# Refining a Minibinder Against a Response Regulator, One Replacement at a Time

The target is a response regulator from Actinomycetota.

Target sequence: MSEVVEEIANLRVLIVEDNNLTRISLASTCQLHGIEVVLEASSAKEAMNAITRNKDCNPNVALLDLDLGDGPTGIDLAWGLRRHNPLIGLVILSSYKDPRLTGRKLPELPEYAQYLIKSEVTDAEILIQSLLQSQHHDGSAEISKSNSHELTDSEINLLRLVWEGHSNSQIGKIKSITPKSVETAISRLSKKIDIEYSNEINQRILLAKFYQELTGKIS

Starting binder sequence: MSRSEERLERFLEKFDPSYVFKLAALLMDGDPDFDEAVEAARKWFPDYDEEDIRELVEFMIEELR

A model of the two together, with the target as the first chain:
Amino acid sequence: MSEVVEEIANLRVLIVEDNNLTRISLASTCQLHGIEVVLEASSAKEAMNAITRNKDCNPNVALLDLDLGDGPTGIDLAWGLRRHNPLIGLVILSSYKDPRLTGRKLPELPEYAQYLIKSEVTDAEILIQSLLQSQHHDGSAEISKSNSHELTDSEINLLRLVWEGHSNSQIGKIKSITPKSVETAISRLSKKIDIEYSNEINQRILLAKFYQELTGKIS
Amino acid sequence: MSRSEERLERFLEKFDPSYVFKLAALLMDGDPDFDEAVEAARKWFPDYDEEDIRELVEFMIEELR
Repeated sequence: MSEVVEEIANLRVLIVEDNNLTRISLASTCQLHGIEVVLEASSAKEAMNAITRNKDCNPNVALLDLDLGDGPTGIDLAWGLRRHNPLIGLVILSSYKDPRLTGRKLPELPEYAQYLIKSEVTDAEILIQSLLQSQHHDGSAEISKSNSHELTDSEINLLRLVWEGHSNSQIGKIKSITPKSVETAISRLSKKIDIEYSNEINQRILLAKFYQELTGKIS
Repeated sequence: MSRSEERLERFLEKFDPSYVFKLAALLMDGDPDFDEAVEAARKWFPDYDEEDIRELVEFMIEELR
């Protein structure tokens, strides 16, 4: 029996996803490949209650949607699960290439957590590898850097404010800086992401489009 | 089990569940129209009959709205 098949048979998965279609599809994918799904929940609160009430289930990995609607996020839940079981594997599912693009200030991912973009789950092997990788707490692979990972938190926040349609004056008030300083920051950001500078209106449209593409939305 | 869940289980007898998950992600993130969703699914799932793909897409759009 191969070592990988034995590792898969040892997984006991908690799935937390508020959309029924997505949750059932994930559970079925796991089950089809010999992965035991021991708990399912539709919210962070429900998940923690289920863990507390079902001590015999003892999941060793959690597959968590980042966006769980109102209330705690999948990252908040990930930290709660690690406080309960420091060795639990964590896989965060997201529509966003970078969790900072949710429009919320999110905590950092727990150590060794895997981040998986939902649209990249083209077959079960991608999901399985992420679950297996999450079990390795001793020198986890670095999270792969993307273009969005090169942006600072301040730069992402600036992109969001531009996408929301705020003027330089409004952004200056929000950030407690002058509108001229906002203009300078926008110019620096545009150069950093290789947007050809033209005039303020065109530049802002390109920045907003760039932010929209980073959120994973189609057109 | 709800009617929607029963219908989904029947589709999962035909379709690999990981492909169903990917299609759900497309429909939730991009909000494509029916023809766009079918075209994307045909590219991703070339081994499936086009009529089965259309039925799945119709169901999933109805479920996700």

Every structure and binding effect described here was computed by a model, and none should be read as an experimental finding.

## 1. Ala24Ile

The starting design served as the first baseline, and the first mutant carried Ala24Ile, in the binder's second helix. On this prediction, the replacement would make binding stronger, so the mutant became the new baseline. Ala24 had only grazed the target's Leu21 and Thr22, whereas Ile24 packed firmly against both. The likely reason is size: the larger hydrophobic side chain offered more surface to Leu21. The gain came despite the loss of two other contacts, binder Met28 with the target's Asn19 and binder Leu64 with Leu21.

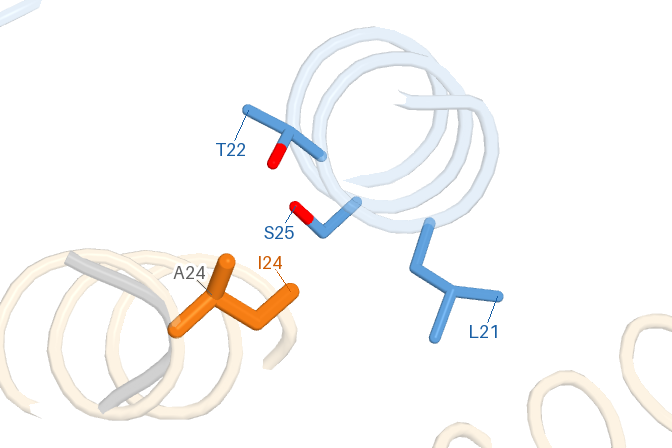
Ala24Ile beside the target's Leu21, Thr22 and Ser25, with the old side chain in gray, the new one in orange and the target's residues in blue. Only one of the repeated predictions is pictured each time, with dashes for its possible hydrogen bonds; only those that persist from model to model count as bonds in the text.

## 2. Leu12Gln + Gly30Met + Leu64Tyr

This mutant combined Leu12Gln in helix 1, Gly30Met in a loop and Leu64Tyr in helix 4. As a result of the three replacements, much of the predicted affinity toward the target was lost, and the baseline stayed as it was. Before the change, Leu12 lightly touched the target's Ile24 and Ser28, Leu64 brushed Asn19, and Gly30 had no lasting contact. The model could not place the mutant reliably, so its new contacts cannot be described. Putting polar Gln near Ile24 may have hurt, but this trial cannot separate the three effects.

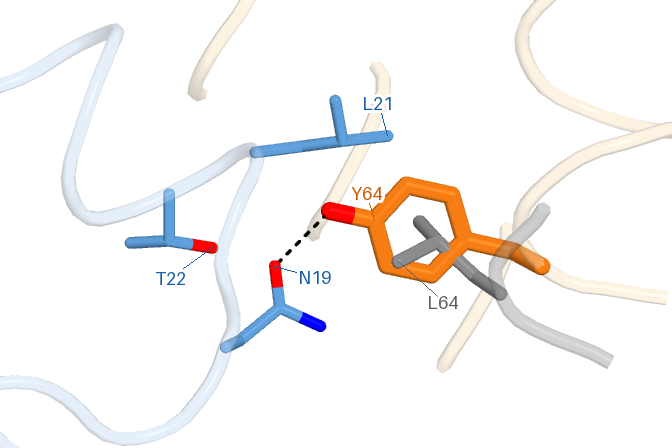
Leu64Tyr beside the target's Asn19, Leu21 and Thr22.

## 3. Phe21Arg

Here Phe21, in helix 2, was replaced by Arg. Probably, Phe21Arg left the binder binding the target far less tightly, by the model's estimate, and the baseline was retained. Phe21 had packed against four target residues: Thr22, Leu26, Lys118 and Val121. No dependable placement emerged for the mutant. A plausible reason is that Arg gave up the aromatic ring's hydrophobic contact with Leu26 and Val121 while bringing a positive charge toward Lys118, which is also positive.

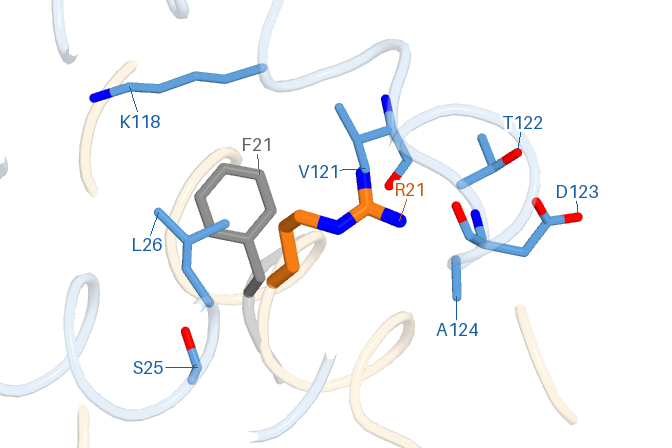
Phe21Arg, laid onto the earlier design's pose, beside the target's Ser25, Leu26, Lys118, Val121, Thr122, Asp123 and Ala124.

## 4. Leu12Val

Leu12 was now changed alone, to Val. On this prediction, Leu12Val would make binding much weaker, so the baseline did not change. Leu12 had made only light contact with the target's Ile24 and Ser28, and the mutant's own position remained uncertain. Val is hydrophobic too, but shorter, so lost reach may have mattered. Even so, such light contacts do not account for so large a drop.

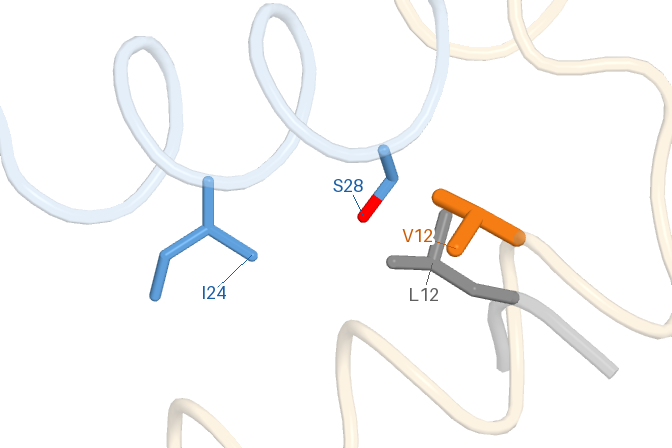
Leu12Val beside the target's Ile24 and Ser28.

## 5. Glu63Ile

This mutant exchanged Glu63, in helix 4, for Ile. As a result of Glu63Ile, predicted affinity toward the target was largely lost, and the baseline remained in place. Glu63 had packed against the target's Leu21. A hydrophobic Ile might have been expected to suit that neighbor, yet the model settled on no trustworthy arrangement. The contacts do not explain this result.

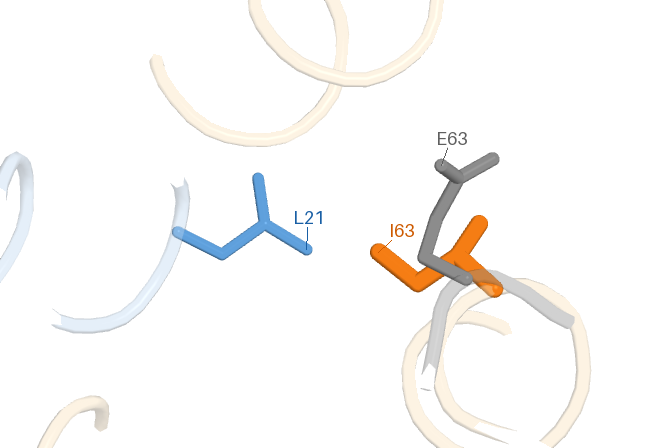
Glu63Ile beside the target's Leu21.

## 6. Leu12Thr

Position 12 was tested again, this time with Thr. Probably, Leu12Thr left the binder binding the target much less tightly, according to the model, and the baseline was kept. The starting point was the same light contact between Leu12 and the target's Ile24 and Ser28, and again the mutant's placement was too uncertain to interpret. Thr is shorter than Leu and carries a polar hydroxyl, so it probably made a poorer partner for Ile24, although the size of the loss is still not explained.

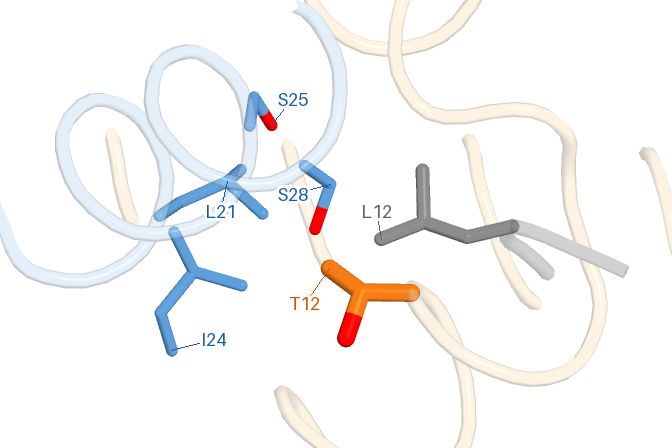
Leu12Thr beside the target's Leu21, Ile24, Ser25 and Ser28.

## 7. Glu5Asp

Glu5, in helix 1, was replaced by Asp, which keeps the negative charge on a shorter side chain. On this prediction, Glu5Asp would make binding weaker, and the baseline was not replaced. Locally the mutant looked sound: Asp5 still packed against the target's Ile24 and gained a hydrogen bond to Asn20. Elsewhere, binder Leu64 gained contact with the target's Leu21 while binder Phe59 lost its own. That lost aromatic contact may have outweighed the gains.

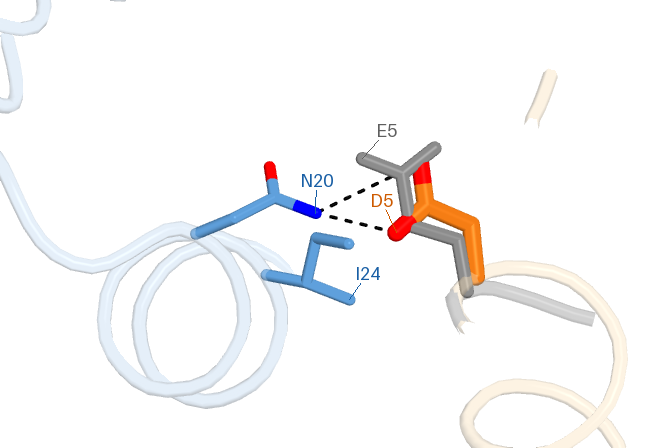
Glu5Asp beside the target's Asn20 and Ile24.

## 8. Phe59Leu

The next mutant carried Phe59Leu in helix 4. As a result of the replacement, predicted affinity toward the target was lost to a large degree, and the baseline stood. Phe59 had packed against the target's Leu21, and the model gave no firm position for the mutant. Leu is also hydrophobic, but it is smaller and lacks the aromatic ring, which suggests that the ring's broad surface mattered here.

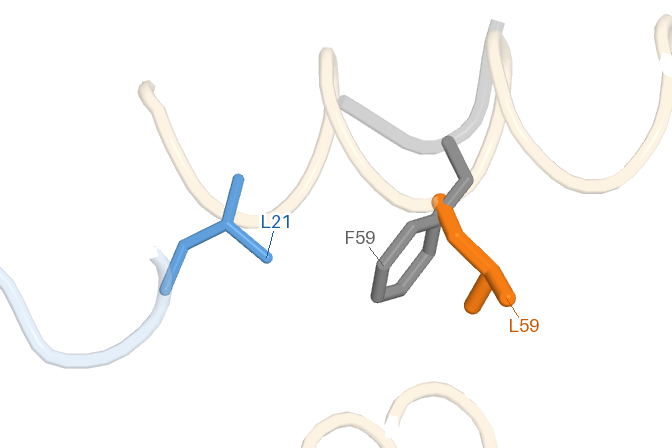
Phe59Leu beside the target's Leu21.

## 9. Glu9Arg

Glu9, in helix 1, was replaced by Arg, reversing the charge. Probably, Glu9Arg left the binder binding the target more tightly, as modelled, and this mutant became the new baseline. Glu9 had made no lasting contact, whereas Arg9 packed against the target's Ile24. The carbon-rich stretch of Arg's long side chain plausibly supplied that contact. Binder Met28 also regained its packing against the target's Asn19.

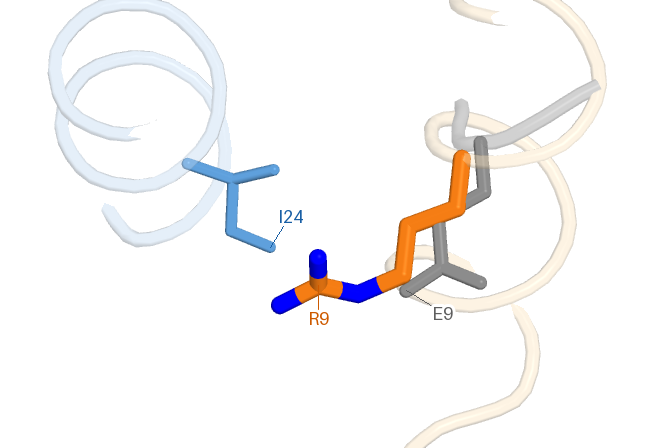
Glu9Arg beside the target's Ile24.

## 10. Ser18Ile

Ser18, in helix 2, was replaced by Ile. On this prediction, Ser18Ile would make binding stronger, and the mutant was carried forward as the baseline. The backbone of residue 18 kept its hydrogen bond to the target's Thr29. The side chain, which had packed against Asp123 and Ala124, now also reached Thr29 and Val121. Exchanging a polar side chain for a nonpolar one probably suited Val121 and Ala124. Binder Val20 gained contact with the target's Ser25, while Arg9 lost its contact with Ile24.

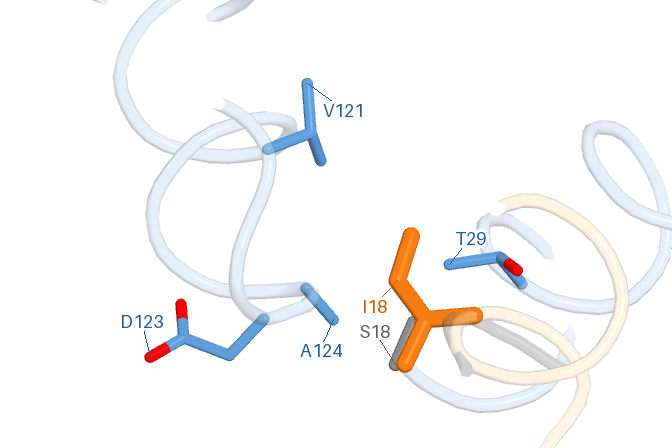
Ser18Ile beside the target's Thr29, Val121, Asp123 and Ala124.

## 11. Tyr19Gln + Lys22Arg + Ala25Val

Three replacements in helix 2 were made together: Tyr19Gln, Lys22Arg and Ala25Val. As a result of the trio, predicted affinity toward the target was gained, and this mutant became the baseline. Tyr19 had merely grazed the target's Thr122, whereas the side chain of Gln19 formed a hydrogen bond to that residue's backbone. Arg22 packed against Thr122 as Lys22 had, and Val25 against Lys118 as Ala25 had. The new hydrogen bond is the clearest local change, but the gain cannot be assigned to any one replacement. Binder Leu64 also regained contact with the target's Leu21, while Val20 lost Ser25.

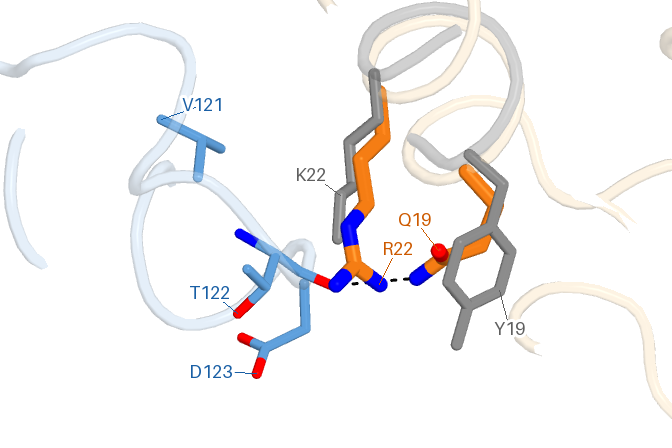
Lys22Arg and Tyr19Gln beside the target's Val121, Thr122 and Asp123.

## 12. Asp16Pro + Asp35Glu + Ile61Phe

This mutant joined Asp16Pro in a loop, Asp35Glu in helix 3 and Ile61Phe in helix 4. Probably, the three replacements left the binder binding the target just as tightly, in the model's view, and the baseline was kept. Asp16 had lightly touched the target's Leu32, and Pro16 lost that touch. Neither of the other positions had a lasting contact before or after. With so little changed at the interface, a neutral result is unsurprising.

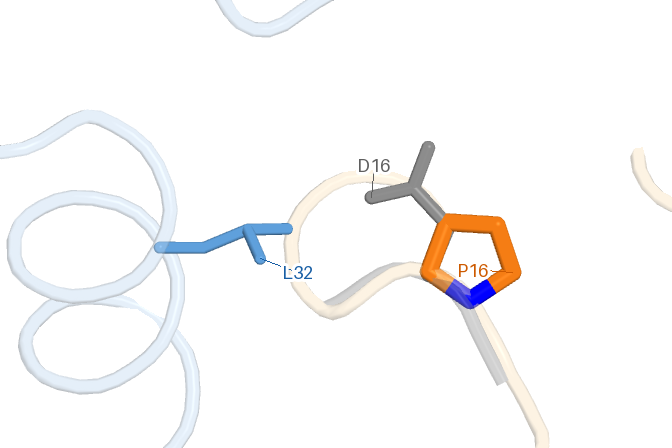
Asp16Pro beside the target's Leu32.

## 13. Asp16Asn + Val25Ile + Asp29Ala

Asp16Asn was combined with two replacements in helix 2, Val25Ile and Asp29Ala. On this prediction, the combination would make binding weaker, so the baseline was left unchanged. Asn16 lost the light touch on the target's Leu32, and Ile25 still packed against Lys118. Asp29 had formed a hydrogen bond to the target's Ser95, which Ala cannot make with its side chain. That loss is a likely contributor, though the trial does not isolate it. Binder Ile24 also lost its contact with Thr22.

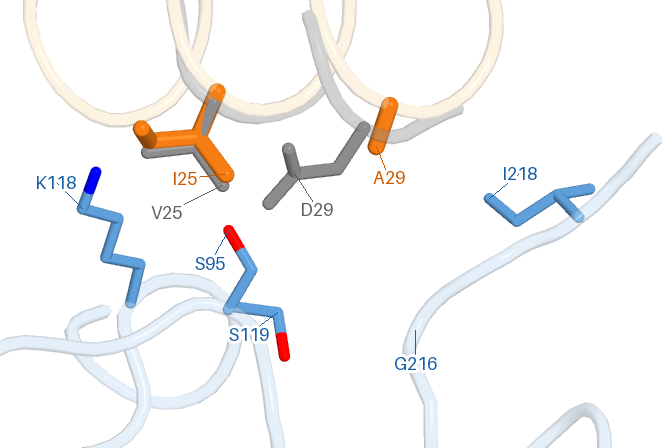
Val25Ile and Asp29Ala beside the target's Ser95, Lys118, Ser119, Gly216 and Ile218.

## 14. Ser2Thr

Ser2, near the start of the binder, was replaced by Thr. As a result of Ser2Thr, predicted affinity toward the target was neither gained nor lost, and the baseline remained. Neither side chain made lasting contact with the target. Binder Glu5 gained packing against the target's Asn20, without a visible benefit. Thr differs from Ser by one methyl group, a small change at a position away from the interface.

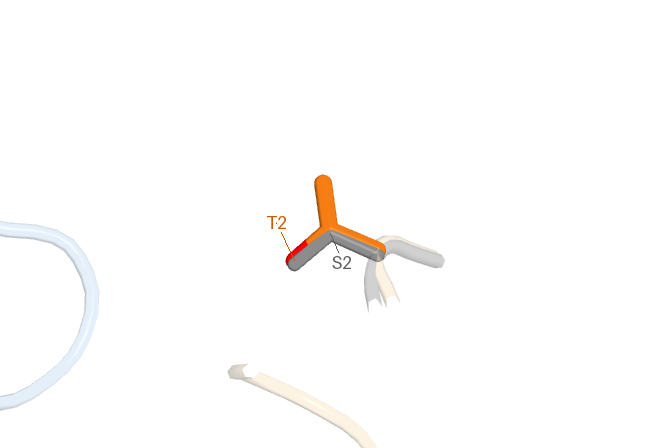
Ser2Thr, with no target residue close enough to be drawn.

## 15. Ile18Ala

Position 18 was revisited, with Ala in place of Ile. Probably, Ile18Ala left the binder binding the target just as tightly, so far as the model can tell, and the baseline was kept. Ala18 gave up side-chain packing against the target's Thr29 and Val121 but still packed against Asp123 and Ala124, and its backbone hydrogen bond to Thr29 remained. The backbone of binder Pro17 gained a hydrogen bond to Thr29, which may have offset the lost packing.

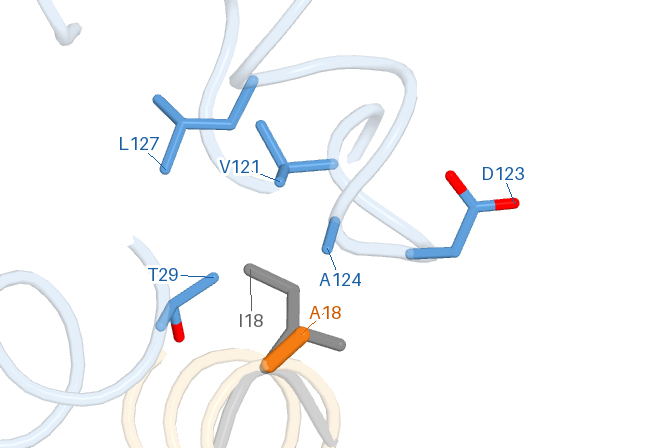
Ile18Ala beside the target's Thr29, Val121, Asp123, Ala124 and Leu127.

## 16. Pro17Val

The last mutant replaced Pro17, in helix 2, with Val. On this prediction, Pro17Val would make binding weaker, and the baseline stayed in place. Pro17 had packed against the target's Ser28, Thr29 and Leu32, and Val17 lost Leu32. Next door, Ile18 lost both its backbone hydrogen bond to Thr29 and its packing there. The combined loss of these contacts probably explains the result.

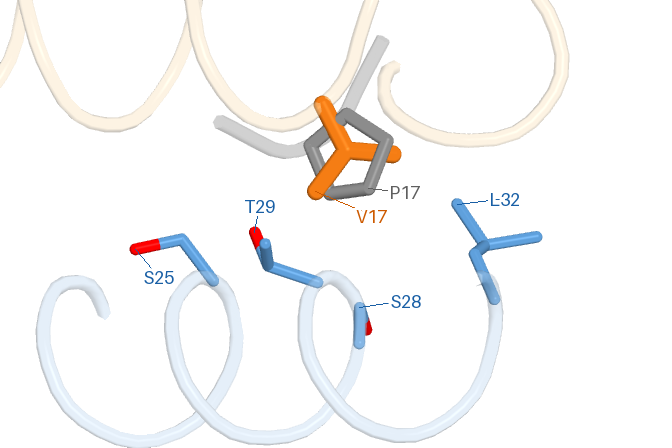
Pro17Val beside the target's Ser25, Ser28, Thr29 and Leu32.

## The best design

The best design was the mutant from trial 11, which carried Ala24Ile, Glu9Arg, Ser18Ile, Tyr19Gln, Lys22Arg and Ala25Val. Its binding was predicted to be far stronger than the starting design's.

Final binder sequence: MSRSEERLRRFLEKFDPIQVFRLIVLLMDGDPDFDEAVEAARKWFPDYDEEDIRELVEFMIEELR

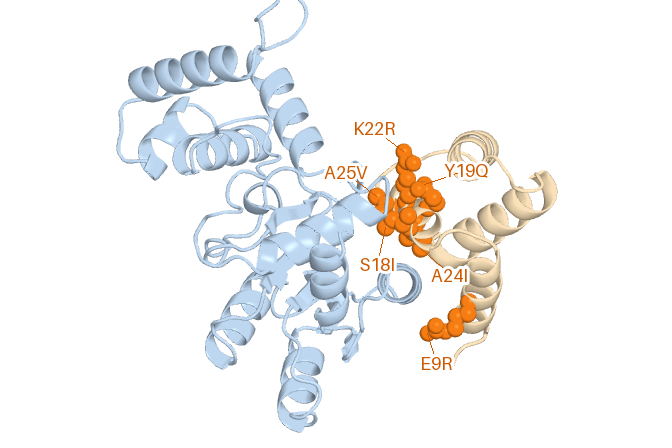
The whole final complex, with the target in pale blue, the binder in pale orange and the side chains that differ from the start shown as orange spheres.

## What this target wants from a binder

The predictions favor a binder whose second helix carries much of the interface, supported by helices 1 and 4. Position 21 calls for a large aromatic side chain against the target's Leu26, Lys118 and Val121, and a positive charge there is best avoided. Position 59 likewise favors Phe against Leu21, since even Leu was predicted to cost a great deal. Position 24 rewards a bulky hydrophobic residue.

At position 18, nonpolar side chains are favored over Ser, but Ile and Ala came out alike, so bulk is not essential. Pro17 is worth keeping for its contact with Leu32 and for the neighboring hydrogen bond to Thr29. In helix 1, Arg9 is preferred to Glu, Glu5 to Asp, and Leu12 should be left alone: Val and Thr each failed there in the model, for reasons its light contacts do not make clear. Glu63 should also stay, with the same caution.

Some lessons are less certain because replacements came together. Gln19, Arg22 and Val25 were favored as a set, and keeping Asp29 for its hydrogen bond to Ser95 is sensible but was not tested alone. Positions without lasting contact, such as Ser2, appear to offer little to gain.